The target was the S4 RNA-binding domain of tyrosine--tRNA ligase from Lactobacillus acidophilus: KNIVDFLVDTKIEPSKRQAREDVKNGAIYVNGDREQSVDFEVDPSSAFDGKYVIIRKGKRKYTLVTI

The starting binder was a nanobody (VHH) of 126 residues: EVQLVESGGGLVQAGDSLRLSCTASGRTVRIILMAWFRQAPGKEREFVSVIFILVQFTDYADSVRGRFSISADSAKNTVYLQMNSLKPEDTAVYYCAVDGASGENVTIPLDELSHWGQGTQVTVSS

In silico complex, binder last:
Amino acid sequence: KNIVDFLVDTKIEPSKRQAREDVKNGAIYVNGDREQSVDFEVDPSSAFDGKYVIIRKGKRKYTLVTI
Amino acid sequence: EVQLVESGGGLVQAGDSLRLSCTASGRTVRIILMAWFRQAPGKEREFVSVIFILVQFTDYADSVRGRFSISADSAKNTVYLQMNSLKPEDTAVYYCAVDGASGENVTIPLDELSHWGQGTQVTVSS
């Protein structure tokens, strides 16, 4: 699933526009790695044990997502 | 119901080290993350460190990165915070907080964790 859609579907971002902006601005980290490509795909290979994705938005807002 | 017990706080001098422990009891709780927060008098509670137990992921607030280290012993439902090179600015009540897995698409904001301890006082004198 595309990172923008992932962030909206999980309610981490309120809209696709805000999600694209936050990704491009470097505010989104996936499993500790900053991700700035709006074309990034979140799939089981991006997840710990194929199940867990840890999203950080900004400096202190962490979200655990189970896929 | 989960009970969290923090320990290891105390009065130390700047430059000293302390090790905090947080033990969760309640066998019906599957804990997937544990975090440390701290609150100094007259200030808002702030994030210190987090560990996601099942995946060996850790992170830290910038103010403690390189000085503090979080670890876990999942067999004992215990998390530790090793605090080195302590500064007077680290003086605070330190709280541990936990949350557990609940199913698919779990979204857990760290400032809204479901279970918090009573806190342990750390005082660092200059």

The site centred on the target's strands, where Y52, I54, Y62 and L64, with the loop residue F48, offered a hydrophobic surface beside the basic R56, R60 and K61. The binder's CDR2 covered much of it with F52, L54, V55 and F57, while its D59 formed a salt bridge with target R56. CDR3 reached target Y62 and T63.

Numbering is sequential along each chain and follows no antibody scheme. All structures and binding effects here were computed, and would need confirming by experiment. Each design was made from, and compared with, the best so far, called the incumbent.

## Design 1: CDR2 and CDR3

L54V and F57Y in CDR2, with P109V in CDR3, were together predicted to be neutral. V54 still lay against target Y52, and Y57 kept the old ring's contacts while adding target Y62. V109, like the proline, only grazed the target. CDR3 gained hydrogen bonds, but binder I32 and F52 left target L64, so gains and losses may have cancelled. The starting binder remained the incumbent.

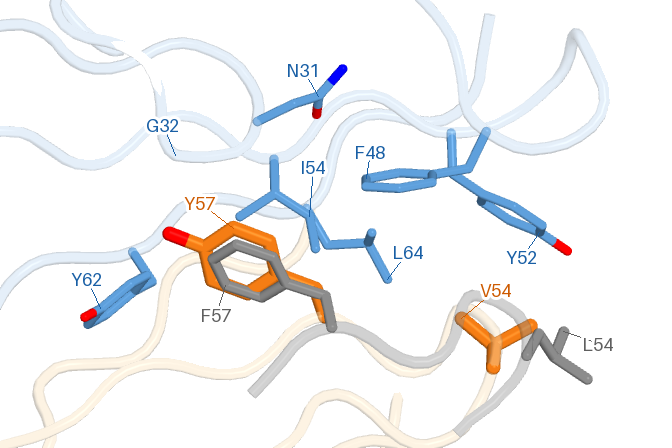
F57Y and L54V are shown with old side chains in gray, new ones in orange, and target residues, including F48, Y52, I54 and Y62, in blue. Throughout, dashed lines are the polar contacts of just the one model drawn; some don't hold up in repeat predictions, and the text doesn't count them.

## Design 2: position 56

Q56G in CDR2 left predicted affinity essentially unchanged. Neither glutamine nor glycine made a lasting contact with the target, which suggests that this side chain was dispensable despite lying between interface residues. The replacement was not kept.

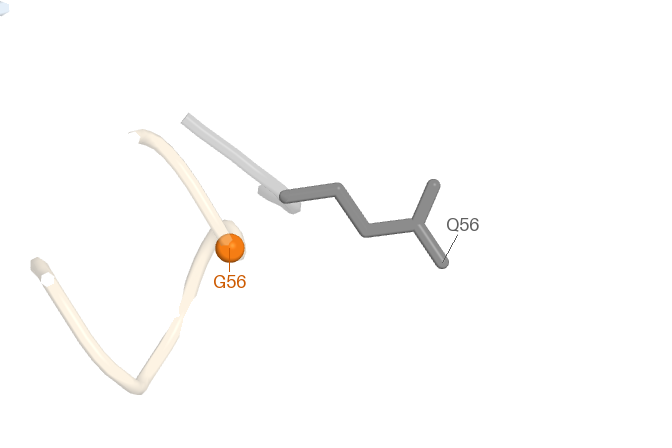
Q56G is shown with no target residue near enough to be drawn.

## Design 3: position 57

F57L in CDR2 was predicted to be neutral and was not adopted. Leucine kept contact with target N31 and I54 but not G32 or F48. The binder also shifted, and its N105 and V106 gained hydrogen bonds to the target backbone at T66 and L64, respectively. That rearrangement may have compensated for the smaller hydrophobic side chain.

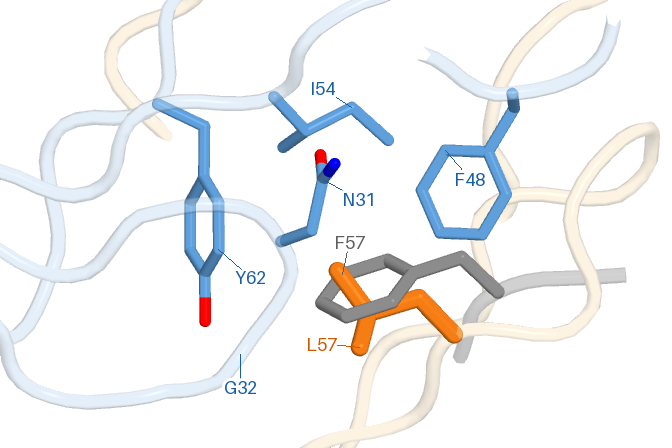
F57L is shown with target N31, G32, F48, I54 and Y62.

## Design 4: CDR2 and CDR3

Combining F57G in CDR2 with V106G and P109E in CDR3 was predicted to diminish binding, so the incumbent stayed. F57 had covered target N31, G32, F48 and I54, whereas V106 and P109 had only brushed the surface. The new complex could not be modelled reliably. Loss of the ring was a plausible cause, but could not be separated from the other replacements.

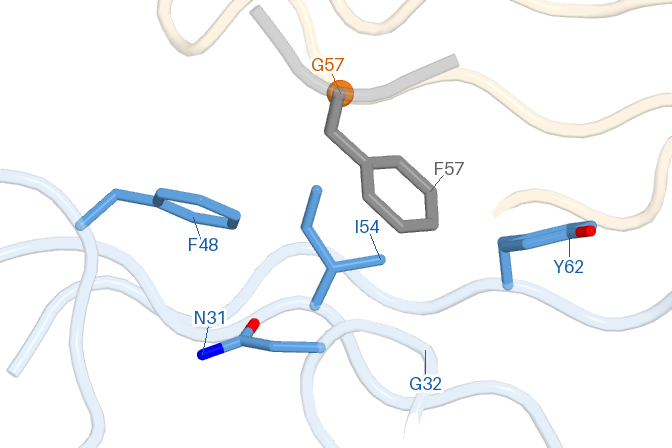
F57G is shown with target N31, G32, F48, I54 and Y62.

## Design 5: CDR2 and CDR3

With F52Q in CDR2 and N105G and I108V in CDR3, predicted affinity decreased. Binder F52 had rested on target I54 and L64, nonpolar partners poorly suited to a glutamine amide, while N105 and I108 had made only marginal contact. No dependable binding geometry emerged, and no single replacement could be blamed. None was retained.

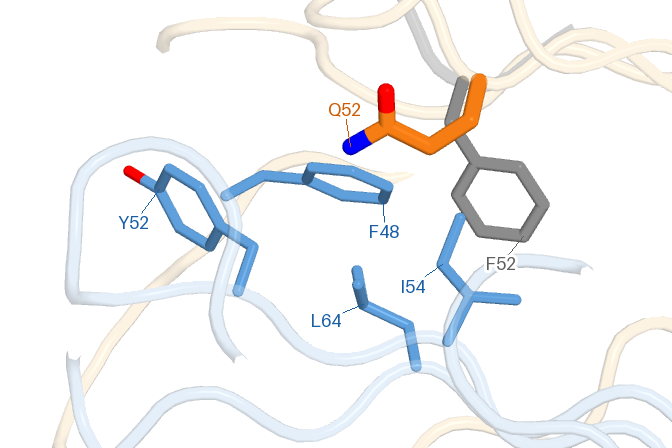
F52Q is shown with target F48, Y52, I54 and L64.

## Design 6: position 109

P109D in CDR3 was predicted to boost binding, and this design became the incumbent. Proline had skimmed target Y62, whereas aspartate settled against target K61, bringing negative charge to a basic region. Binder V106 gained a backbone hydrogen bond with target L64, and T107 a hydrogen bond to target T63. Charge complementarity probably helped, and removing proline's constraint may have let the loop align with the target strand.

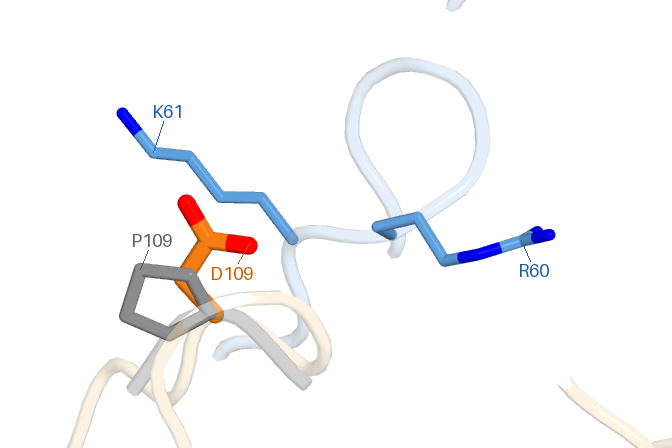
P109D is shown with target R60 and K61, the old binder overlaid on the new pose.

## Design 7: position 111

D111Y in CDR3 made little difference to predicted affinity. Tyrosine still lay against target R60 but could not form the aspartate's salt bridge. Binder D109 paired with R60 instead, perhaps covering the loss. The incumbent kept D111.

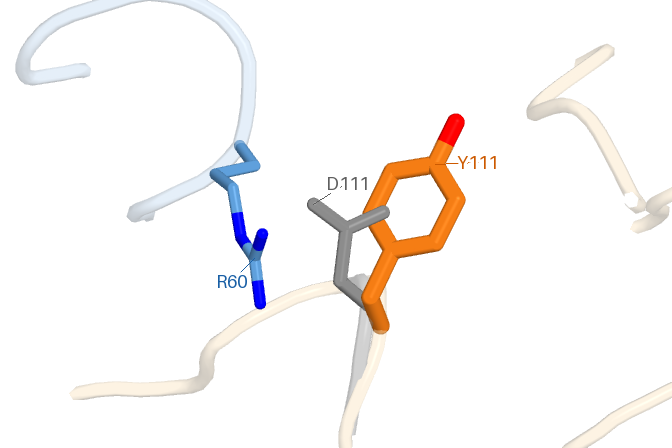
D111Y is shown with target R60.

## Design 8: position 107

With T107H in CDR3, predicted affinity increased. Histidine preserved threonine's hydrogen bond to target T63, added one to the backbone of target T10, and packed against target I12 and T63. A ring with both a flat face and polar nitrogens appeared to suit this mixed surface. Binder E104 also gained a backbone hydrogen bond with target T66, and D109 a salt bridge with target K61. T107H joined P109D in the incumbent.

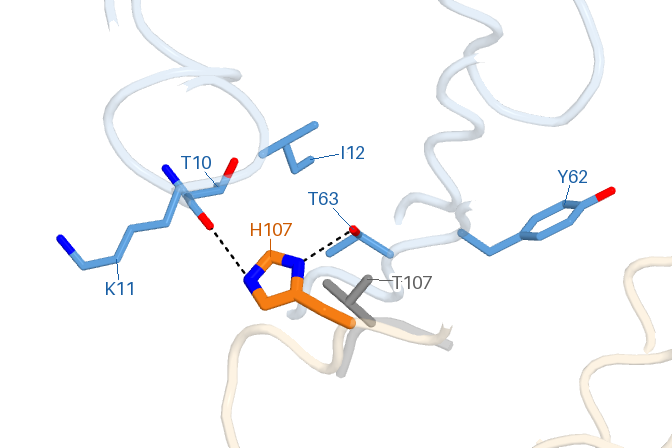
T107H is shown with target T10, K11, I12, Y62 and T63.

## Design 9: position 55

V55L in CDR2 was predicted to be deleterious and was dropped. Leucine touched the same target residues as valine, F48, Y52 and I54, but the binder's neighbouring L54 lost contact with target Y52. The longer side chain may have nudged the loop away without reaching any new partner.

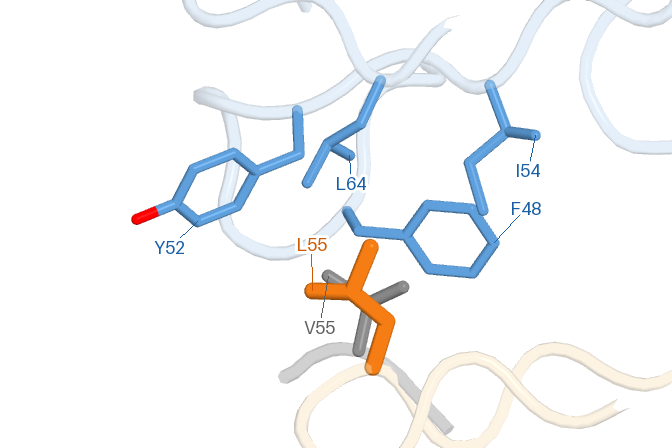
V55L is shown with target F48, Y52, I54 and L64.

## Design 10: position 104

E104G in CDR3 was predicted to diminish binding. The backbone hydrogen bond with target T66 disappeared, as did the contact between binder N105 and target T10. Glycine has the backbone atoms needed for that bond, so its flexibility probably made the extended conformation harder to hold. E104 stayed.

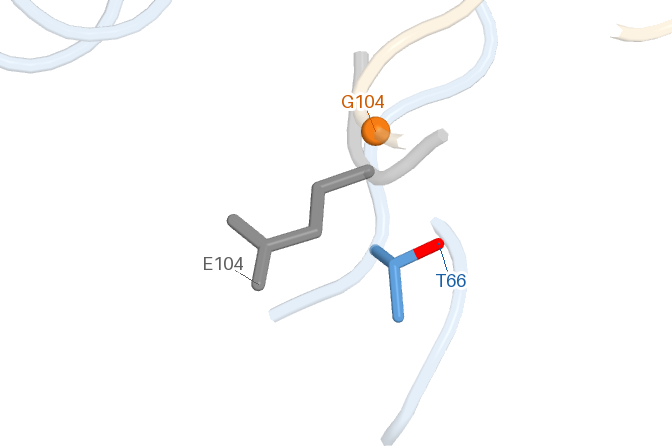
E104G is shown with target T66.

## Design 11: CDR2 and CDR3

When V55L in CDR2 accompanied V106L and D109I in CDR3, predicted affinity decreased sharply. Isoleucine forfeited the salt bridge with target K61, and binder L54 again left target Y52, although L55 kept valine's partners. L106 preserved the backbone bond with target L64. The drop exceeded that for V55L alone, suggesting an added cost from one or both CDR3 replacements. The incumbent stood.

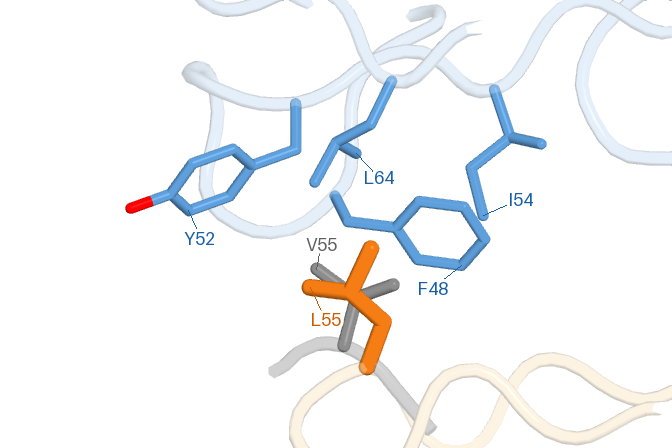
V55L is shown with target F48, Y52, I54 and L64.

## Design 12: position 57

F57V in CDR2 was predicted to be strongly deleterious and was discarded. Valine reached target F48 and I54 but not N31 or G32, and binder L54 lost target Y52. Leucine alone and tyrosine in combination had been tolerated in the starting binder, and both still reached N31. The position therefore seemed to need enough length to span from target I54 to that loop.

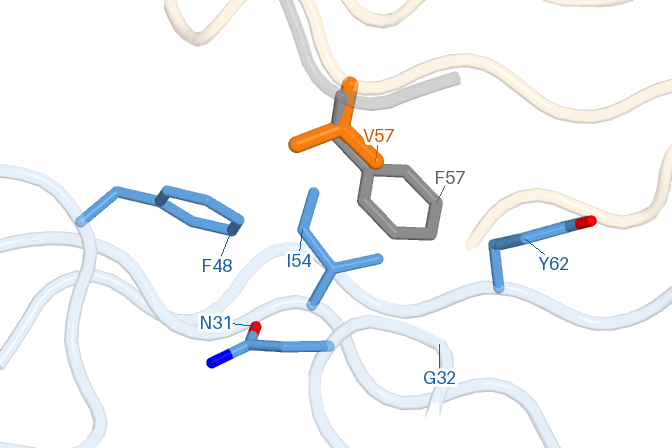
F57V is shown with target N31, G32, F48, I54 and Y62.

## Design 13: position 52

F52Y in CDR2 was predicted to diminish binding greatly. Tyrosine retained the contacts with target I54 and Y62 and even added L64, so the contacts did not explain the result. One possibility was the cost of burying a hydroxyl without a hydrogen-bond partner. The incumbent kept phenylalanine.

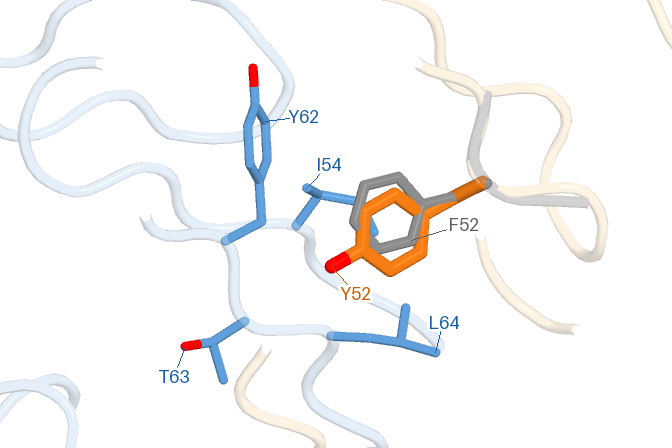
F52Y is shown with target I54, Y62, T63 and L64.

## Design 14: position 110

After L110T in CDR3, predicted affinity decreased. Threonine kept the backbone bond with target R60 and the contact with target Y62, and added a hydrogen bond to the R60 backbone. However, it no longer packed against R60. Leucine's larger nonpolar surface was apparently worth more than the extra polar contact, and L110 was retained.

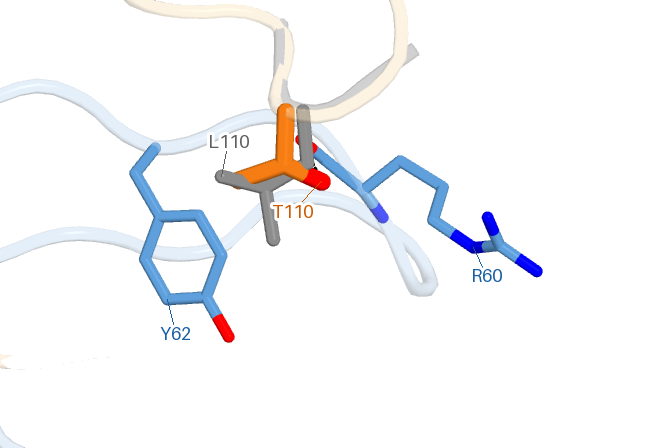
L110T is shown with target R60 and Y62.

## Design 15: all three CDRs

V29S in CDR1, I53V in CDR2 and N105T in CDR3 were together predicted to be beneficial, and all entered the incumbent. Positions 29 and 53 had no persistent target contact before or after. Position 105 traded packing against target T10 for glancing contacts with T10, T63, L64 and V65, while binder I32 gained contact with target L64. These small changes neither clearly explained the gain nor singled out one replacement.

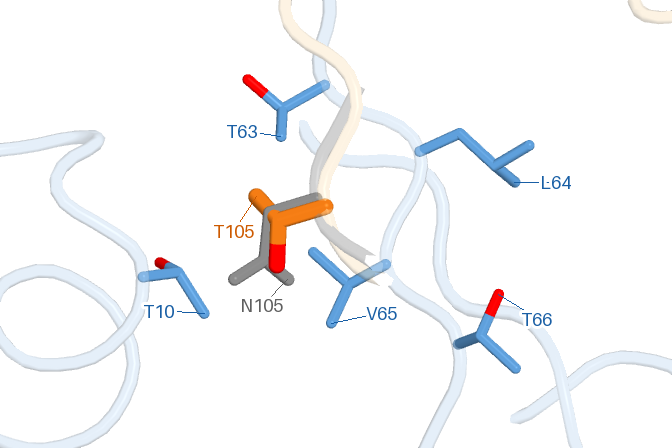
N105T is shown with target T10, T63, L64, V65 and T66.

## Design 16: position 101

A101Y in CDR3 was predicted to diminish binding and was not kept. Alanine had made no stable contact, and tyrosine merely brushed target L64, while binder D59 gained packing against target Y62. The contacts left the decline unexplained, though the bulky ring may have disturbed the loop.

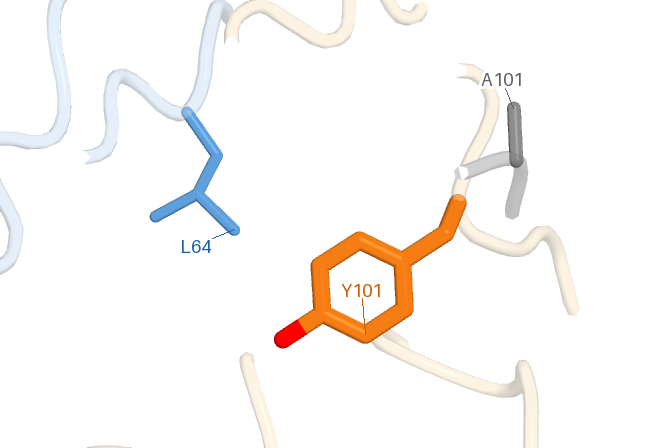
A101Y is shown with target L64.

## Design 17: CDR2 and CDR3

V55L in CDR2, with A101Y and V106Q in CDR3, was predicted to be highly deleterious. L55 added target I54 to its contacts with F48 and Y52, Y101 found no lasting partner, and Q106 kept the backbone bond with target L64. Nothing there accounted for so large a fall, but V55L and A101Y had each been unfavourable alone. The incumbent was unchanged.

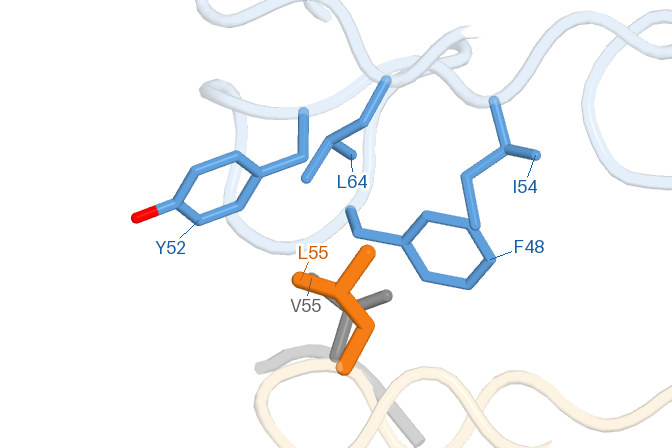
V55L is shown with target F48, Y52, I54 and L64.

## Design 18: CDR2 and CDR3

With L54F in CDR2 and E104L and L110I in CDR3, predicted affinity decreased. F54 lost leucine's light touch on target L64. L104 kept the backbone bond with target T66 and added packing there, while I110 preserved the contacts with target R60 and Y62. The cause remained unclear, and none of these replacements was carried forward.

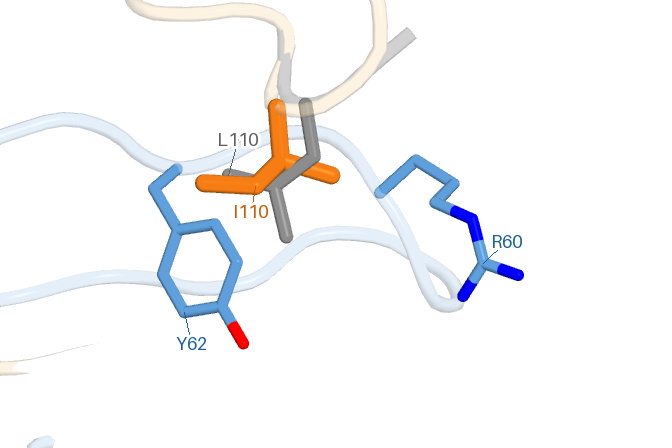
L110I is shown with target R60 and Y62.

## What the predictions favoured

Design 15 was the best overall, with predicted binding far better than at the start. It carried V29S, I53V, N105T, T107H and P109D: EVQLVESGGGLVQAGDSLRLSCTASGRTSRIILMAWFRQAPGKEREFVSVIFVLVQFTDYADSVRGRFSISADSAKNTVYLQMNSLKPEDTAVYYCAVDGASGETVHIDLDELSHWGQGTQVTVSS

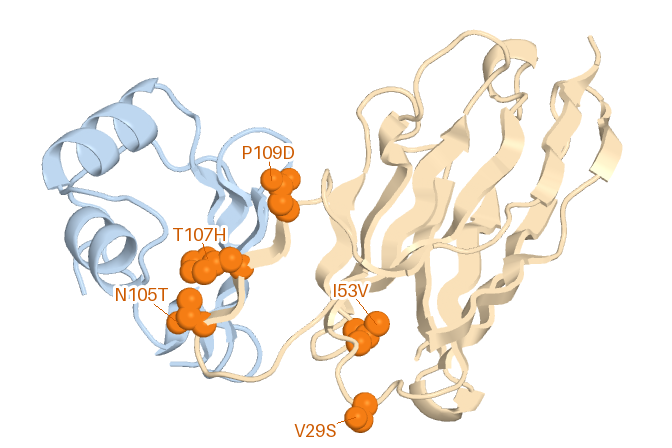
The final complex is shown with the target in pale blue, the binder in pale orange, and side chains that differ from the start as orange spheres.

The predictions favoured a closely fitted hydrophobic CDR2 over target F48, Y52, I54 and Y62. That meant phenylalanine at binder position 52, a compact valine at 55, and a long, largely nonpolar side chain such as phenylalanine at 57. Beside them, binder D59 engaged target R56 and Y62, although it was never varied.

In CDR3, they favoured a strand-like segment, with binder E104, V106, I108 and L110 pairing through their backbones with target T66, L64, Y62 and R60, respectively. Histidine at 107 linked target T63 to T10 and I12, and leucine at 110 supplied nonpolar packing. Aspartates at 109 and 111 complemented target K61 and R60, though 111 also tolerated tyrosine.

The replacements to avoid, on these predictions, were a polar group at binder position 52, added bulk at 55 or 101, a short side chain at 57, glycine at 104 and a small polar residue at 110.